Designing a nanobody against a DUF951 domain-containing protein

An arginine stands out from a strand of the target, a DUF951 domain-containing protein from Bacillota, near cysteine-bearing loops and a hydrophobic patch. Nothing here has been measured: all structures and effects on binding are computed predictions.

Target sequence: MLVRYEVGDIVKMKKSHPCGSDRWEITRTGIDFGLKCIGCGRYVLVPRPKFEKAVKEIVEHKAT

Starting nanobody: QLQLVESGGGLVQAGGSMRLSCAASGTIPPFAMGWHRQAPGKQRELVARIGDDFIKYDDSVKGRFTISRDNTKNTVYLQMNSLKVEDTAVYYCAALVRIGPGLDSAKQYWGQGTQVTVSS

Predicted structure:
């Protein structure tokens, strides 16, 4: 099954960020993913394969 | 490395106010700072955190506590108003520093903690 990630989605990561949160907002999609930590506001840009290995699940899709 | 110097704390009557300060010293400023607190027999929990475009409060302190930063972004203040006995805890300053570009590339530093005691 093909997983589609969209800007605005909230994902739960397999490991917590050092701030204590495991929730991230997708701010950018494509070859690289932009992510903002919900717990501390940290922005990172990671390659899609690394992002996909780190994600546990989508916990919230963007509102329509 | 980062060192955190806390000031403030002490004994106050319920309904009173208190202000905590925390100054970070080091070569790279933290991207976020804030406070956690730990009451006897409980786990340390986030109270408030501030970053460049980010402020977060625990629900139990919203409307009563205000976090702010000075212009240098190296000193953070917690104004605690309308204090309740349940606010009694050790308050720890915390700071987050970038250590690389990746998902886990941050480090959290802790102050020594300061006791806040709210008497009825």
């Amino acid at each position: 099954m093909l997983v589609r990630y969209e800007v605005g989605d909230i994902v739960k990561m397999k490991k917590s960020h050092p701030c204590g949160s495991d929730r991230w907002e997708i701010t950018r999609t494509g070859i690289d993913f932009g992510l903002k930590c919900i717990g501390c506001g940290r922005y990172v840009l990671v390659p899609r394969p690394k992002f996909e290995k780190a994600v546990k699940e989508i916990v919230e899709h963007k509102a329509t | 490395q980062l060192q955190l110097v806390e000031s403030g704390g002490g004994l106050v009557q319920a309904g009173g106010s208190m202000r905590l300060s925390c100054a970070a010293s080091g070569t790279i400023p933290p991207f976020a700072m804030g406070w956690h607190r730990q009451a006897p027999g409980k786990q340390r929990e986030l109270v408030a955190r501030i970053g460049d475009d980010f402020i977060k409060y625990d629900d139990s302190v919203k409307g009563r506590f205000t976090i702010s930063r000075d212009n240098t972004k190296n000193t953070v203040y917690l104004q605690m108003n309308s204090l309740k006995v349940e606010d009694t805890a050790v308050y720890y300053c915390a700071a987050l520093v970038r250590i690389g570009p990746g998902l886990d590339s941050a480090k959290q530093y802790w102050g020594q903690g300061t006791q806040v005691t709210v008497s009825s």

Numbering is sequential along each chain and follows no antibody scheme. Initially, the binder's F31 in CDR1 rests on target C40 and R42, while its R49 and F54 in CDR2 meet the loop around target C40. Its CDR3 runs past target R42 and sets L103 in the hydrophobic patch. Each variant makes substitutions in the parent sequence, meaning the best binder so far.

Problem 1. What follows from F31→G in CDR1 with D53→H in CDR2?

Solution. Predicted affinity decreases sharply, and no reliable binding pose emerges. Glycine removes the ring that covers target C40 and R42, whereas D53 only grazes target K36 to begin with. Lost packing is the likelier cause, though the substitutions are not tested separately.

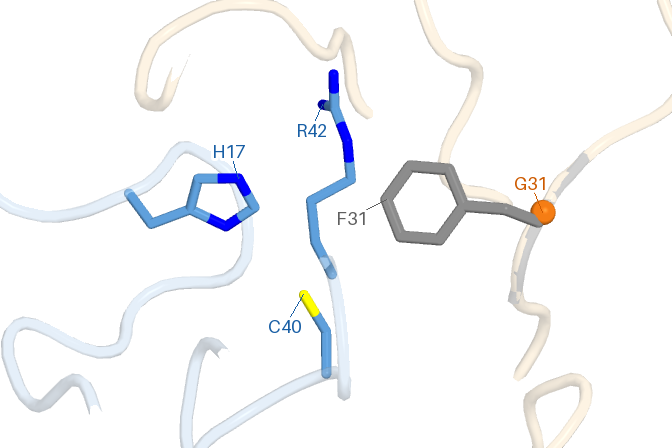
F31→G overlaid on the parent's pose, with the old side chain gray, the new one orange, and target H17, C40 and R42 blue. Throughout, dashed lines are the polar contacts of just the one model drawn; a bond that most other predictions lack is treated as absent in the text.

Problem 2. How does the binder fare with R49→M in CDR2 and S105→Y in CDR3?

Solution. Predicted binding is far weaker, with the binder's placement uncertain. In the parent sequence, R49 hydrogen-bonds to the backbone of target G39 and lies against C40, while S105 has a backbone hydrogen bond with target R42. Methionine cannot replace arginine as a donor, which may contribute.

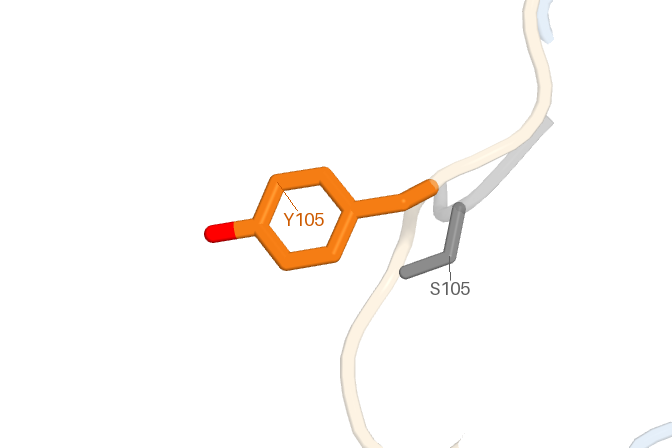
S105→Y overlaid on the parent's pose, with no target residue near enough to draw.

Problem 3. What happens when R49→I accompanies L103→T in CDR3?

Solution. The modelled interface deteriorates severely, leaving no dependable pose. Isoleucine cannot make arginine's hydrogen bond to target G39, and threonine is smaller and more polar than the leucine lying against target M13, W24, V44 and V46. Either change could be responsible.

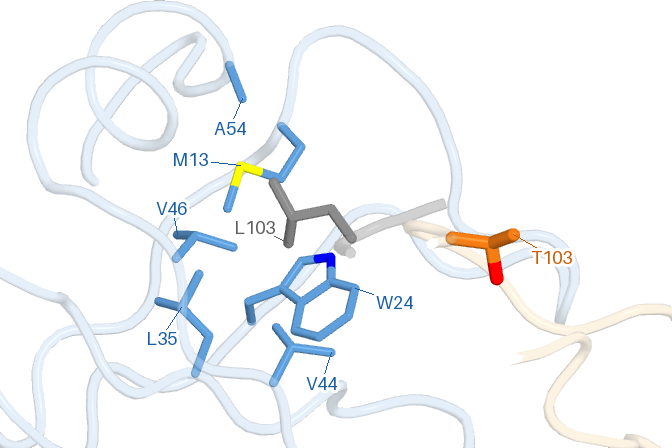
L103→T overlaid on the parent's pose, among target M13, W24, L35, V44 and V46.

Problem 4. Which way do F54→L in CDR2 and P101→Y in CDR3 move the prediction?

Solution. Predicted affinity is lower. F54 spreads across target I38, G39, C40 and G41, but leucine reaches only C40. Y101 finds no lasting partner where proline skimmed the target. Elsewhere, binder L103 loses target V44 and binder A106 loses target P18; new contacts from the binder's D104 and S105 apparently do not compensate.

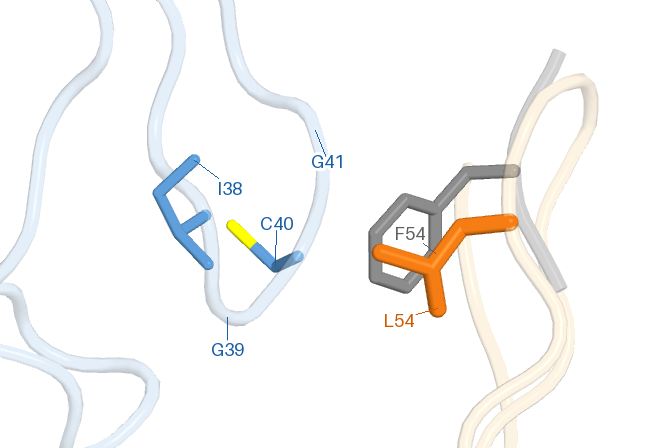
F54→L beside target I38, G39, C40 and G41.

Problem 5. What comes of R98→E and L103→I, both in CDR3?

Solution. Predicted affinity increases, and this variant becomes the parent sequence. R98 holds a positive charge near target R42, and glutamate replaces that likely repulsion with a salt bridge. I103 keeps target W24 and V46, trades M13 and V44 for L35, and adds a backbone hydrogen bond to R42. The binder's G102 and A106 also engage that arginine, and its D104 pairs with target K15. Charge matching is an attractive explanation, but both substitutions may contribute.

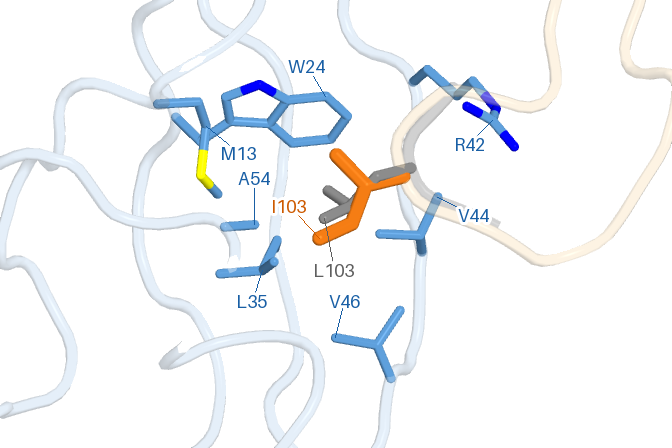
L103→I among target M13, W24, L35, R42, V44 and V46.

Problem 6. How do F31→Y and F54→V affect this parent sequence?

Solution. Predicted binding is weaker. Tyrosine preserves the packing against target C40 and R42, but valine holds only C40 of the target loop. The binder's D104 also loses its salt bridge, and its I103 and A106 lose contacts with target R42. A flat ring at 54 probably covers the glycine-rich loop better than a short, branched side chain.

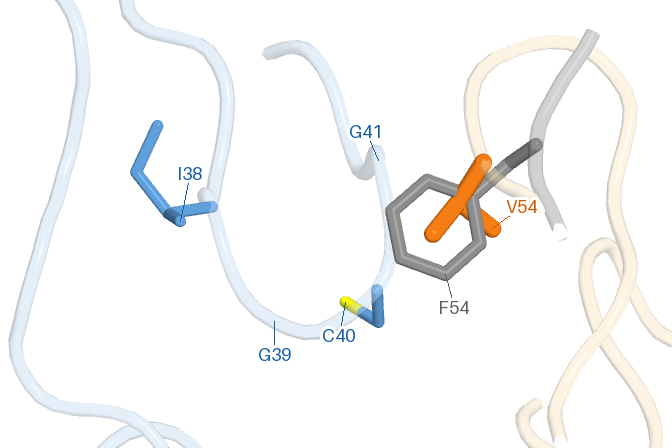
F54→V beside target I38, G39, C40 and G41.

Problem 7. What is the effect of R49→F with G102→I in CDR3?

Solution. Predicted affinity is much lower, and the complex cannot be placed reliably. Phenylalanine cannot reproduce R49's hydrogen bonds to the backbone of target C19 and G39. Isoleucine may also restrict the loop shape that allows G102 its backbone hydrogen bond with target R42.

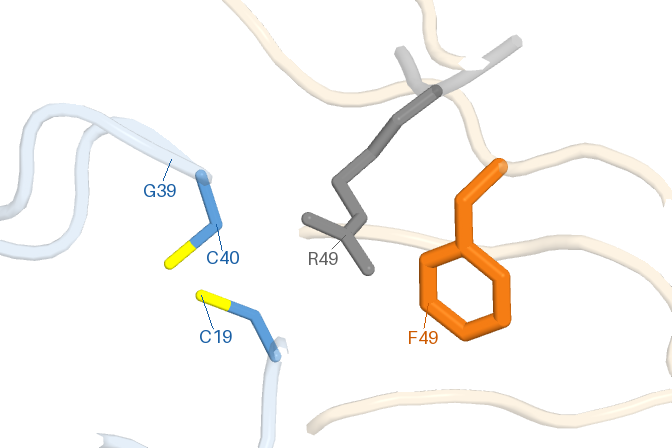
R49→F beside target C19, G39 and C40.

Problem 8. What do the tryptophans of F31→W and E98→W bring?

Solution. The modelled interface deteriorates greatly, with no trustworthy pose. The charge that pairs E98 with target R42 is gone. Since both binder positions adjoin that arginine, the larger rings may also crowd it.

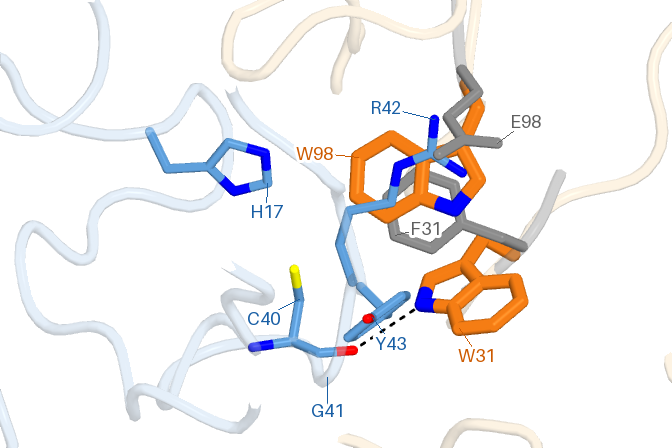
F31→W and E98→W near target H17, C40, G41, R42 and Y43.

Problem 9. How does F31→Y perform alongside I103→W?

Solution. Predicted binding is stronger, and both substitutions are carried forward. Y31 still rests on target C40 and R42. W103 keeps target W24 and the backbone hydrogen bond to R42, while exchanging L35 and V46 for M13, K15 and A54. The broad indole may cover this patch well, although its effect cannot be separated from the tyrosine's.

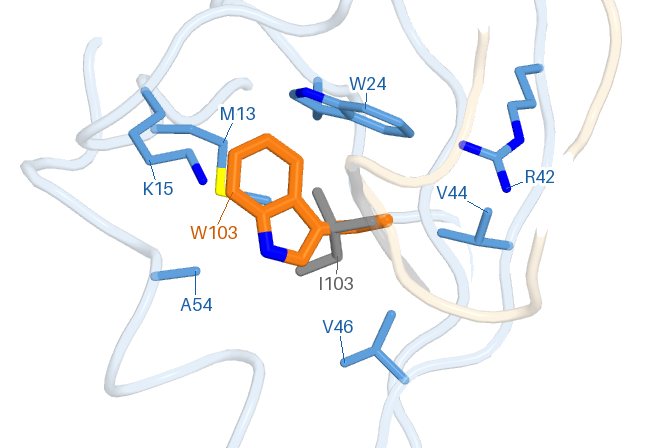
I103→W among target M13, K15, W24, R42, V46 and A54.

Problem 10. What results from A32→V in CDR1 with R49→Y?

Solution. Predicted affinity decreases steeply, and no convincing pose remains. A32 only brushes target C40, the residue R49 lies against. Valine adds bulk there, and a rigid tyrosine probably cannot reach the backbone of target G39 as arginine does.

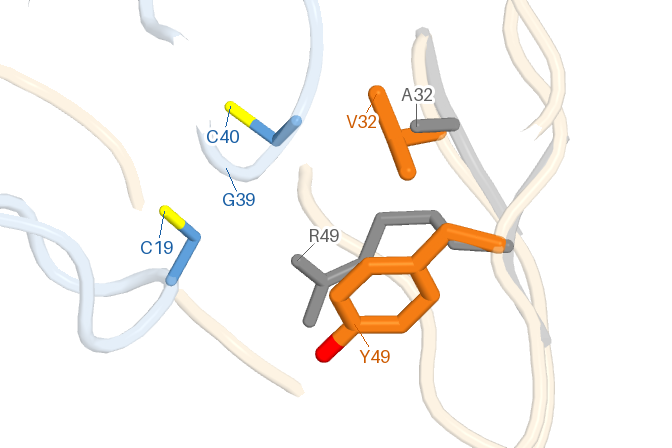
R49→Y and A32→V overlaid on the parent's pose, near target C19, G39 and C40.

Problem 11. How does R49→M fare when paired with L96→M in CDR3?

Solution. The modelled interface deteriorates. M49 loses the hydrogen bond to target G39 and scarcely reaches C40. Binder position 96 shifts from target C19 and C40 to P18 and C19. Both substitutions thus loosen contact with target C40, which plausibly adds to the cost of the missing bond.

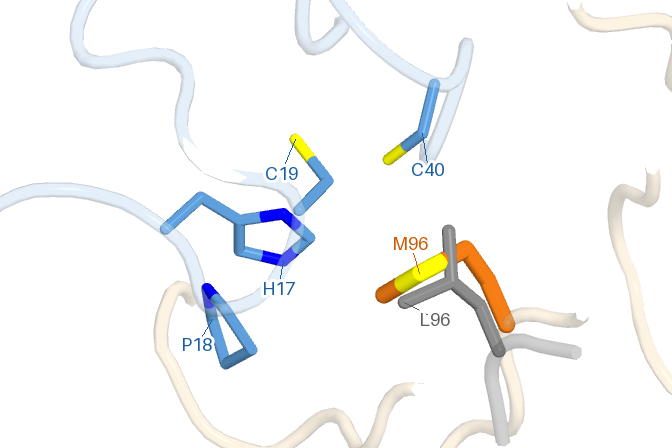
L96→M beside target H17, P18, C19 and C40.

Problem 12. What if Y31→F and E98→R restore the starting residues at those positions?

Solution. Predicted binding is much weaker, without a reliable pose. Either ring at 31 can lie against target C40 and R42, so suspicion falls on position 98, where a like charge replaces the salt bridge to target R42. This variant differs from the starting nanobody only by W103, suggesting that the tryptophan's value depends on its context.

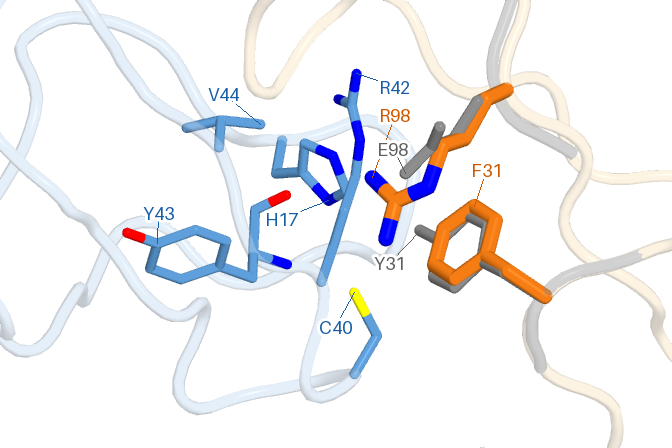
Y31→F and E98→R overlaid on the parent's pose, near target H17, C40, R42, Y43 and V44.

Problem 13. Where do W103→V and A106→H, both in CDR3, lead?

Solution. Predicted affinity is far lower, and the binding pose is unresolved. Valine is probably too short to span target M13, K15, W24 and A54 as tryptophan does. Histidine may also be too large for the place where A106 nestles against target P18 and R42.

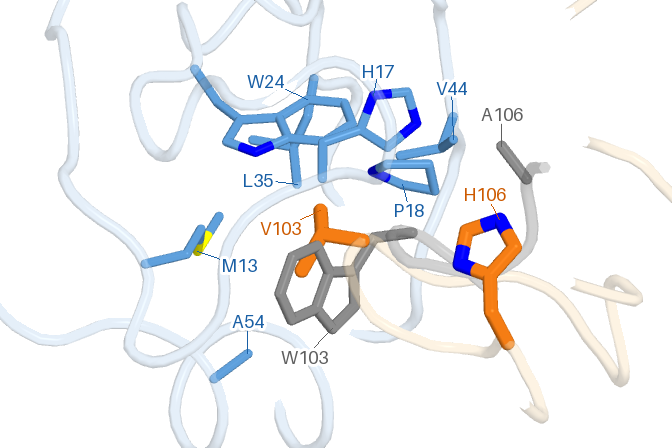
W103→V and A106→H near target M13, H17, P18, W24 and A54.

Problem 14. What happens with W103→I and, next to it, D104→Y?

Solution. The modelled interface improves, giving a new parent sequence. I103 returns to target W24, L35 and V46 and retains the backbone hydrogen bond to R42. Y104 gives up aspartate's salt bridge with target K15 and instead lies against K15 and S16. Because the earlier move away from isoleucine accompanied a gain, tyrosine's packing is the likelier benefit here, though it is not tested alone.

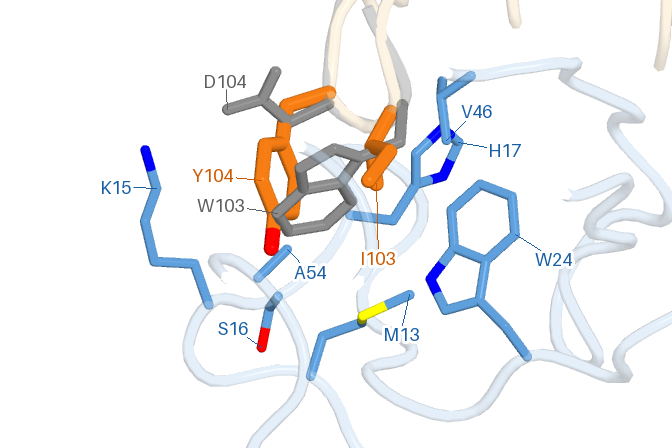
W103→I and D104→Y near target M13, K15, S16, W24 and V46.

Problem 15. How does the binder respond to L96→Y and K107→Y in CDR3?

Solution. A large decrease in predicted affinity follows, with no credible pose. L96 fits against target C19 and C40, where tyrosine may be too bulky. K107 makes only glancing contact with target P18, so it is the less obvious suspect.

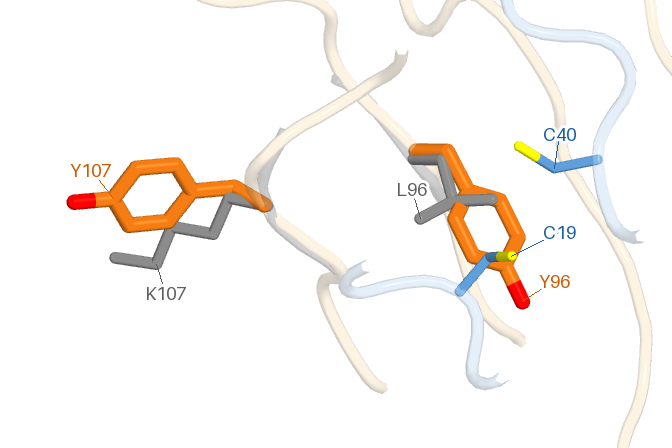
L96→Y and K107→Y overlaid on the parent's pose, with target C19 and C40.

Problem 16. What follows from combining F54→V with I103→P?

Solution. Predicted binding becomes far weaker. V54 again holds only target C40. P103 keeps target V46 and the backbone hydrogen bond to R42, but loses W24 and L35. Reduced packing in both regions seems to outweigh new contacts of binder D53 with target Y43 and binder Y104 with target H17.

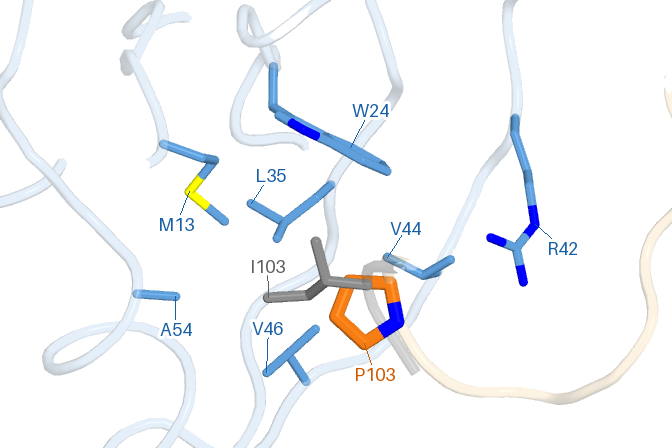
I103→P among target W24, L35, R42, V44 and V46.

Problem 17. What do F54→S and P101→M do?

Solution. Predicted affinity decreases. Serine hardly meets target C40 and G41, where phenylalanine covers I38 through G41, and binder A106 loses target P18. Methionine at 101 stays as peripheral as proline, so the missing ring is the more probable cause.

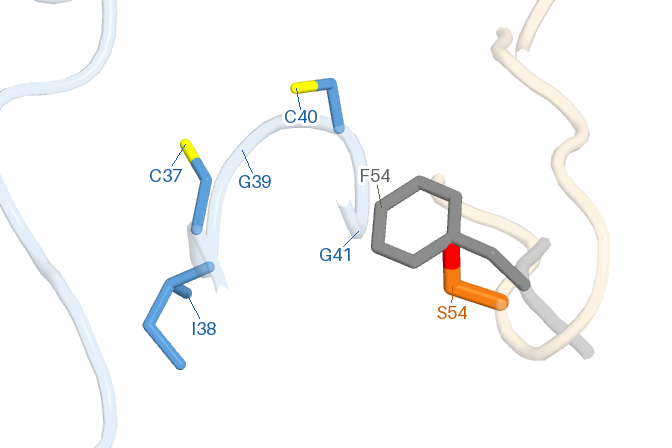
F54→S beside target C37, I38, G39, C40 and G41.

Problem 18. How does a variant with Y31→L and S105→Y compare?

Solution. The modelled interface deteriorates markedly. L31 keeps target R42 but loses C40, while Y105 preserves the backbone hydrogen bond to target R42. Binder F54 also slips off target I38, and binder A106 off target P18. These modest losses do not fully explain so large a drop.

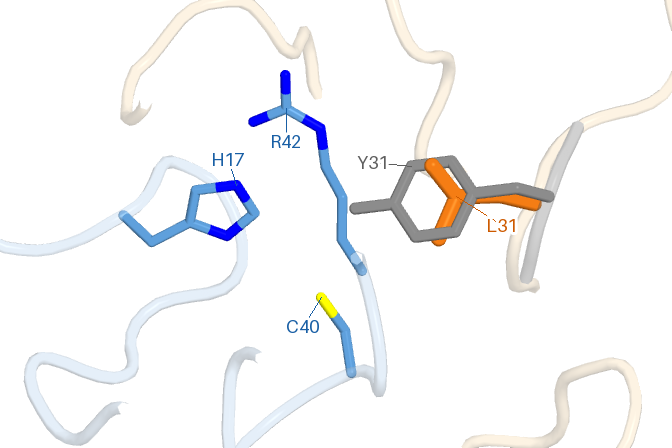
Y31→L beside target H17, C40 and R42.

Problem 19. What is the outcome of adding charges with Y31→D and I103→R?

Solution. Predicted affinity is much lower, and the binder has no well-defined pose. Aspartate might be expected to attract target R42, but it removes the ring covering that residue and C40. Arginine brings a charge to the hydrophobic patch of target W24, L35 and V46, where burial is probably costly.

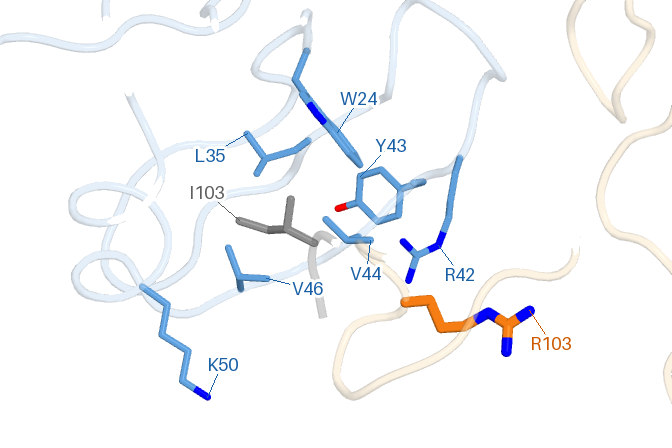
I103→R overlaid on the parent's pose, near target W24, L35, R42, V46 and K50.

The best design is the variant from Problem 14, carrying F31→Y, R98→E, L103→I and D104→Y. Its predicted affinity is far higher than the starting nanobody's, and its interface is modelled with confidence.

Final sequence: QLQLVESGGGLVQAGGSMRLSCAASGTIPPYAMGWHRQAPGKQRELVARIGDDFIKYDDSVKGRFTISRDNTKNTVYLQMNSLKVEDTAVYYCAALVEIGPGIYSAKQYWGQGTQVTVSS

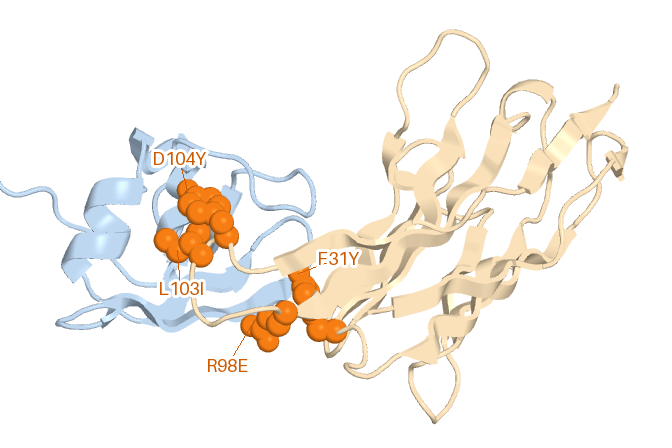
The final complex, with the target pale blue, the binder pale orange, and side chains that differ from the start as orange spheres.

The predictions favor a binder that surrounds target R42, with a glutamate at 98 to match its charge, tyrosine or phenylalanine at 31, and backbone hydrogen bonds from G100, G102, I103 and S105. Around target C19 and C40, they favor arginine at 49 to bond with the backbone, phenylalanine at 54 to cover the loop, and leucine at 96. The patch around target W24 appears to suit a substantial hydrophobic residue at 103, isoleucine or in some contexts tryptophan. Nearby, the preferred design places tyrosine at 104 against target K15 and S16 and keeps a small alanine at 106.

Because the substitutions come in pairs, these preferences are inferences. The predictions argue against replacing the binder's R49, putting a positive charge at 98, removing the rings at 31 or 54, adding bulky rings at 96 or 106, and making 103 small, polar or charged.